Designing a minibinder against the protein component of ribonuclease P

The starting design was a 93-residue minibinder aimed at the protein component of ribonuclease P from Pseudomonadota, part of the enzyme that trims precursor tRNAs.

Target sequence: MGDQSPDVDQADHHFRDAYRLRKTDEYSSVFAFKRAIKGRYLIVHFRPNGGDTARLGVVVAKKLARRAVERNRIKRVVREGFRLQRGTLPALDMIVRLHRPLKDATRTSVHEDLSGLLRRLPG

Starting binder sequence: GDEEAARRARNALRFLLRKIREARARGDEEAARKLTNLFIINKVMDEDYVDDDFDEDAEEEAEDGMDIYENFEYNYDFDGDEDFMRVYRDVLQ

The predicted pose of the binder on its target:
């Protein structure tokens, strides 16, 4: 009696792709909606998507984080904060971007900035 | 400095507007749509350098097209598809 195993694992992988904005159409659609909220380090642009789950795009200006490892860290912090709250987020397409250098910021500061912004999203 | 960065940002947007007009004039609606997407993205990403009074209808010529490649491909790190980036090369030629 085997393993019913892990449609969940495949579903988790597909859900990650389903939760991402990946194409220029998707990014430009959110930006063209012209709604955004600003935190200390991050800006969240957003648009209702007519579906049933939130989706995330991330962009980092290289002038604000010149090393790739730094930019990948920022992307990971944003993706993890989104993942942890996704189940409670409204059905919006959103783009999170850095608008300020993180030179004196801690990981906790960026996480808190994102969490505050996500709570301010219209729902 | 900031003045030079602002000039580059405006030049990139004017170059994209020219490419959009060219695509529409030849009836290439797919290219026009892709270029319009890129224009919107660049305008938002460079908002510190391109103020609200940027005249999209102005007839000012772009100085050259290299600012688009440097502004988009080398200046911004998108968490998107790799095909996402290749689209811009095809429509900027």
């Amino acid at each position: 009696m085997g393993d019913q195993s892990p449609d969940v694992d495949q579903a988790d992988h597909h859900f990650r792709d389903a939760y991402r904005l990946r194409k220029t159409d998707e990014y430009s659609s959110v930006f063209a909606f012209k709604r955004a909220i600003k935190g200390r380090y991050l800006i969240v642009h957003f648009r209702p998507n007519g579906g049933d789950t939130a989706r995330l795009g991330v962009v980092v200006a290289k002038k604000l984080a010149r090393r790739a490892v730094e930019r990948n860290r920022i992307k990971r912090v944003v993706r993890e904060g989104f993942r942890l709250q996704r189940g409670t987020l409204p059905a919006l397409d959103m783009i999170v971007r850095l608008h300020r250098p993180l030179k004196d910021a801690t990981r906790t500061s960026v996480h808190e900035d994102l969490s505050g912004l996500l709570r301010r999203l219209p729902g | 400095g900031d003045e030079e960065a602002a000039r580059r940002a405006r030049n990139a947007l004017r170059f994209l507007l020219r490419k959009i007009r060219e695509a529409r004039a030849r009836g290439d609606e797919e290219a026009a749509r892709k270029l319009t997407n890129l224009f919107i993205i660049n305008k938002v990403m460079d908002e510190d350098y391109v103020d609200d009074d940027f005249d999209e209808d102005a007839e000012e010529e772009a100085e050259d097209g290299m600012d688009i490649y440097e502004n988009f491909e080398y200046n911004y790190d998108f968490d998107g598809d790799e095909d996402f980036m290749r689209v811009y090369r095809d429509v900027l030629q």

All structures and changes in binding described here came from computation, and none was observed in an experiment.

The binder's second helix lay against a target helix, with binder I40, I41 and V44 gathered around target F31. A short binder strand ran along the target's V58 to A61, pairing backbone to backbone. There, binder D77 and D79 formed salt bridges with the target's R20, R71, K75 and R79. The binder's fourth helix rested near target K23, T24 and Y27.

Each candidate was compared with the parent, the best design up to that point. Mutations always refer to the binder.

1. Y74E and F78V together outperformed the starting design in silico and became the parent. Position 74, in the third helix, only grazed target K62 as either residue. On the strand, valine packed against target Y27 and V59, as phenylalanine had. Valine suits strands, and glutamate may suit this basic surface, but neither mutation could be credited alone.

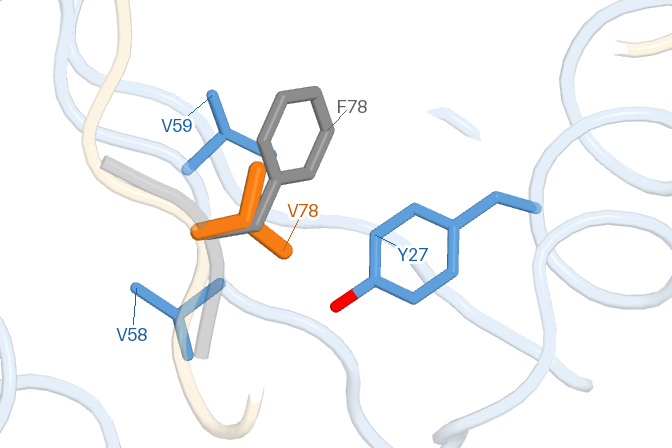
F78V beside target Y27, V58 and V59, with the old side chain gray, the new one orange and target residues blue. Throughout, dashed lines are the polar contacts of just the one model drawn; the description keeps to bonds found in a majority of the models.

2. M45Y made the design much less likely to bind, by the model. In the parent, this second-helix methionine packed against target F31 and V59, while the tyrosine version could not be placed reliably on the target. A flexible side chain may have fitted a space that a rigid ring with a polar tip could not.

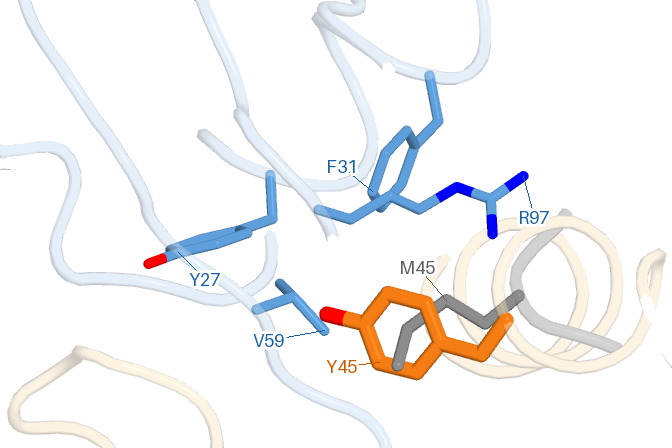
M45Y with target Y27, F31, V59 and R97.

3. Pairing Y49D with N75Q underperformed badly in silico. Binder Y49, in the second helix, had hydrogen-bonded to target K63, and binder N75, in the third, had paired its backbone with target K62. No dependable arrangement emerged for the mutant. Aspartate may have been too short to replace tyrosine, or glutamine may have disturbed the local backbone.

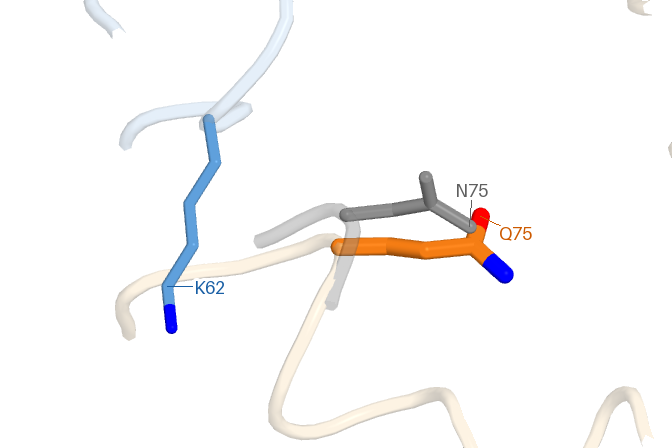
N75Q next to target K62.

4. With N37L and D77E, the model rated binding far less likely. Binder N37, in the second helix, had hydrogen-bonded to target S28, which a leucine side chain cannot do. On the strand, binder D77 had formed salt bridges with target R71 and K75, and glutamate kept that charge but lengthened its reach. The resulting complex was too uncertain to show which change mattered.

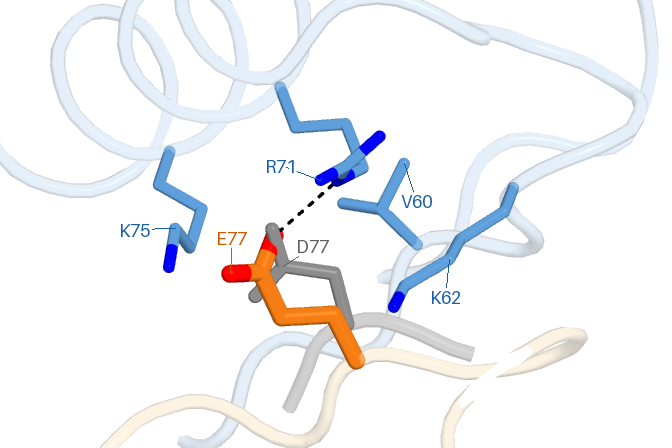
D77E among target V60, K62, R71 and K75.

5. The candidate carrying D77S and D83P underperformed the parent in silico. Serine preserved the backbone bond to target V60 and hydrogen-bonded to target K75, but the salt bridges were gone. In the fourth helix, binder D83 had touched target K23 and bonded to the backbone of target T24, whereas proline held no lasting contact. Either loss could have contributed.

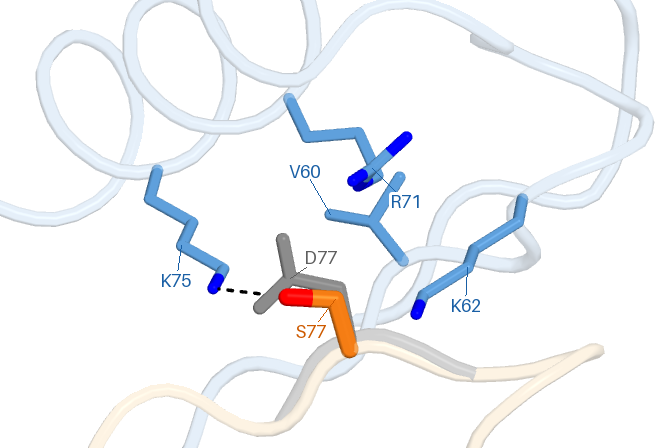
D77S with target V60, K62, R71 and K75.

6. I41A left the binder far less likely to bind, by the model. From the second helix, the isoleucine had nestled among target T24, Y27, S28 and F31. The alanine version had no trustworthy placement, probably because a lone methyl group could not fill that largely nonpolar space.

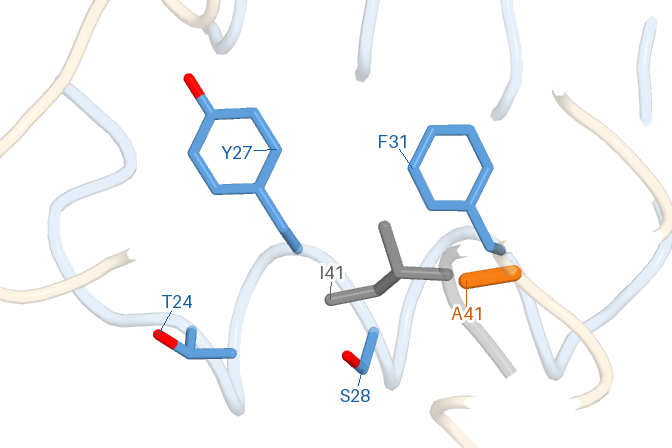
I41A facing target T24, Y27, S28 and F31.

7. F84L underperformed in silico. The phenylalanine, in the fourth helix, had rested on target T24 and Y27, and with leucine the model was unsure how the binder sat. Since both side chains are hydrophobic, the ring's size or flat shape may have been what suited this spot.

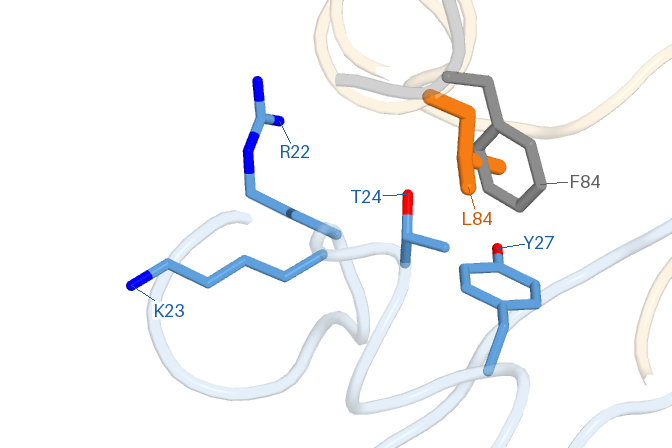
F84L near target R22, K23, T24 and Y27.

8. Combining Y49W and D79E made binding much less likely in the model. Tryptophan removed the hydroxyl of binder Y49, which had hydrogen-bonded to target K63. Binder D79, in the loop after the strand, had formed salt bridges with target R20 and R79 and a backbone bond with target V58. Extra bulk at either position might have interfered, but no reliable complex was available to tell.

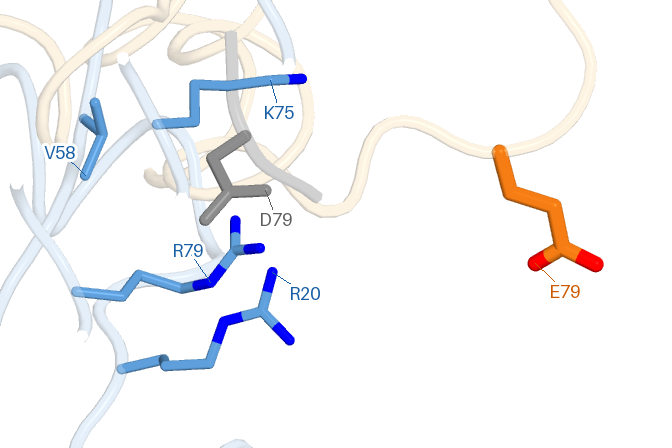
D79E, laid onto the parent's pose, with target R20, V58, K75 and R79.

9. On its own, D79N fell far short of the parent in silico. Asparagine is nearly the same shape as aspartate but is neutral, so it could not form the salt bridges to target R20 and R79. The binder's position became uncertain, suggesting that the negative charge mattered here.

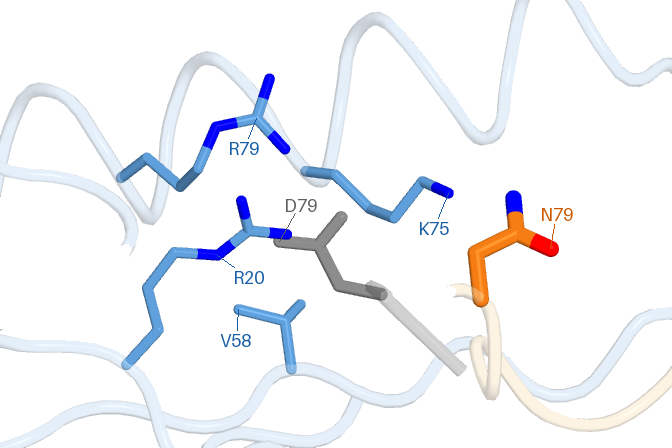
D79N, overlaid on the parent's pose, beside target R20, V58, K75 and R79.

10. E47W left the design about as likely to bind, by the model, and was not kept. This second-helix glutamate had formed a salt bridge with target R97, and tryptophan packed against the same arginine instead. Aromatic rings often lie well against arginine, so one interaction may have replaced the other.

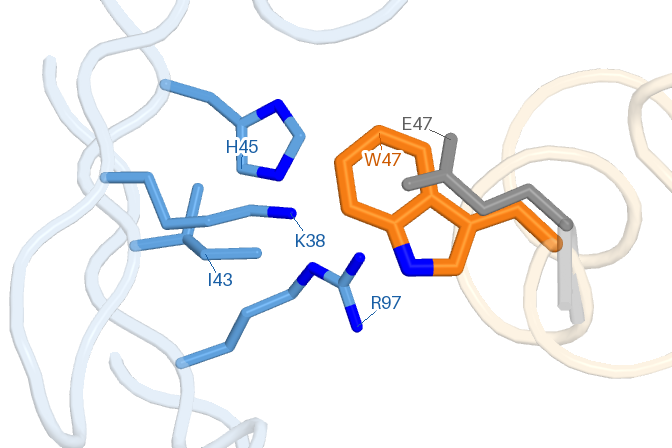
E47W with target K38, I43, H45 and R97.

11. D79L underperformed by a wide margin in silico. The loop aspartate that had paired with target R20 and R79 became a nonpolar residue, and the model found no convincing fit. As with asparagine, the likely cost was the loss of a negative charge among positive neighbors.

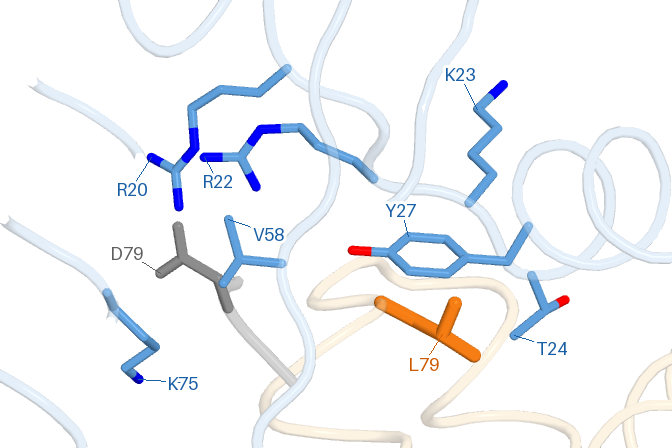
D79L, placed on the parent's pose, amid target R20, R22, K23, T24, Y27, V58 and K75.

12. By the model, I41R was much less likely to bind. It put a long, charged side chain where isoleucine had packed against target T24, Y27, S28 and F31, and the docking was left in doubt. Together with the alanine result, this suggested that the site needed nonpolar bulk of about isoleucine's size.

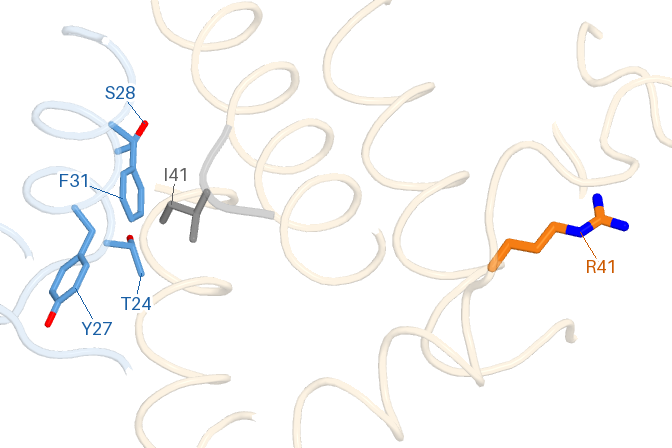
I41R, superimposed on the parent's pose, with target T24, Y27, S28 and F31.

13. N37Y with D77W did far worse than the parent in silico. Large rings replaced the asparagine that had bonded to target S28 and the aspartate that had paired with target R71 and K75. No credible complex resulted. Crowding and lost polar contacts were both plausible causes, at either position.

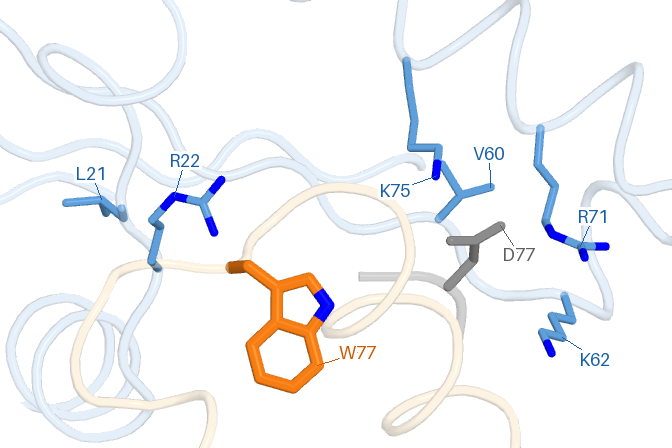
D77W, laid onto the parent's pose, near target L21, R22, V60, K62, R71 and K75.

14. E73S made the design far more likely to bind, by the model, and became the parent. This third-helix position made a backbone hydrogen bond to target K62 both before and after. Elsewhere, binder D79 gained a salt bridge with target K75 and a hydrogen bond to the backbone of target V58, while losing its salt bridge with target R20. These shifts did not clearly explain so large a gain.

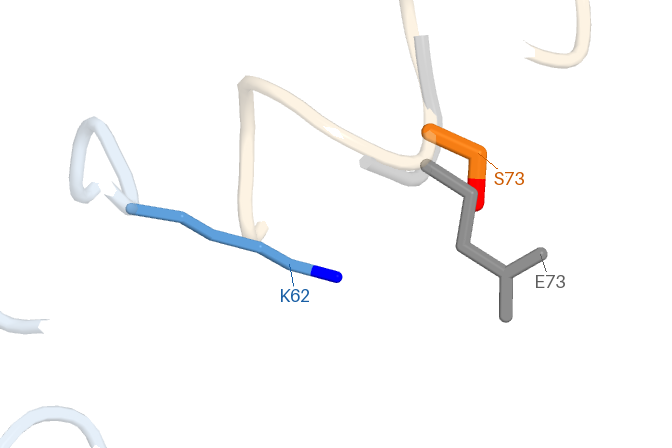
E73S beside target K62.

15. V87T outperformed the parent in silico and was carried forward. In the fourth helix, valine had only brushed target T24. Threonine, similar in shape but bearing a hydroxyl, hydrogen-bonded to that residue's backbone and packed against target K23, which probably accounted for the gain. Binder L38 and M45 also picked up packing against target T24 and R97, respectively, while binder D79 gave up some polar contacts, including its salt bridge with target K75.

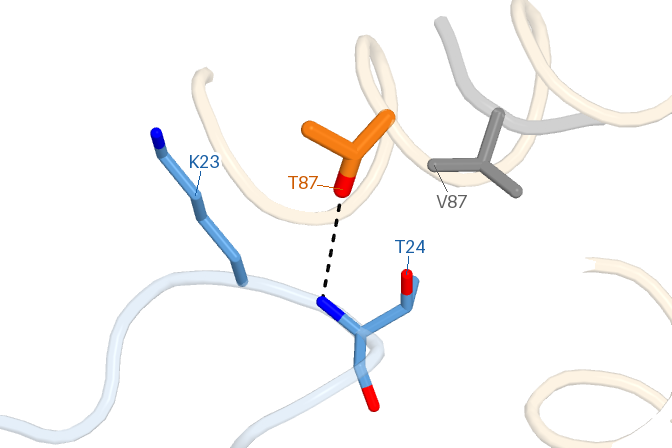
V87T with target K23 and T24.

16. D83P, this time alone, underperformed heavily in silico. In the current parent, the aspartate packed against target R22 and formed a salt bridge with it, whereas proline hardly reached it. Binder T87 also lost its hydrogen bond to target T24 and its contact with target K23, and a new salt bridge from binder R33 to target D25 did not make up the difference. Proline probably removed a useful polar contact and may have shifted the fourth helix.

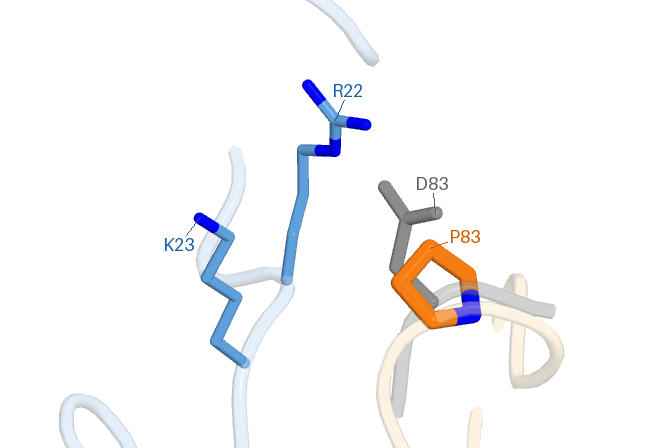
D83P next to target R22 and K23.

17. D48E performed about the same as the parent in silico and was not kept. The second-helix aspartate had only skimmed target K63, and the longer glutamate reached it to form a salt bridge. Exposed charge pairs compete with water, which may be why this one added so little.

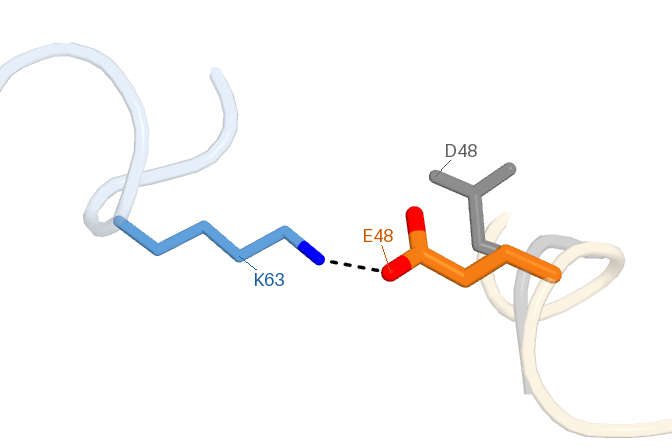
D48E beside target K63.

The best design overall was candidate 15, carrying E73S, Y74E, F78V and V87T. By the model, it was far more likely to bind than the starting design, and its interface was predicted with confidence.

Final binder sequence: GDEEAARRARNALRFLLRKIREARARGDEEAARKLTNLFIINKVMDEDYVDDDFDEDAEEEAEDGMDIYENFSENYDVDGDEDFMRTYRDVLQ

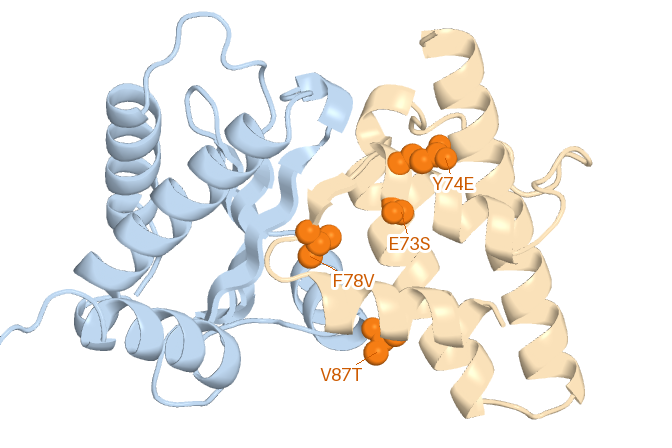
The whole final complex, with the target pale blue, the binder pale orange and the side chains that differ from the start as orange spheres.

The predictions favored a binder that covered the target's Y27, F31 and V59 with well-fitted hydrophobic side chains: isoleucine at binder position 41, methionine at 45 and phenylalanine at 84. Valine served at 78, although it was tested only alongside Y74E.

Next to that patch, the model favored backbone pairing with target V58, V60 and K62, and short acidic side chains facing the target's basic residues. The evidence was clearest for binder D79, near target R79 and K75. Binder D77 bridged to target R71 and K75, but like binder N37, Y49 and N75, it was only ever changed with a second mutation. Small polar residues were preferred at binder 73, 83 and 87: serine near target K62, aspartate at target R22 and threonine at the backbone of target T24.

The changes to avoid, by these predictions, were shrinking or charging binder position 41, putting tyrosine at 45 or leucine at 84, neutralizing 79 and placing proline at 83. Binder positions 47 and 48 tolerated the substitutions tried, but their new contacts with target R97 and K63 brought no predicted advantage.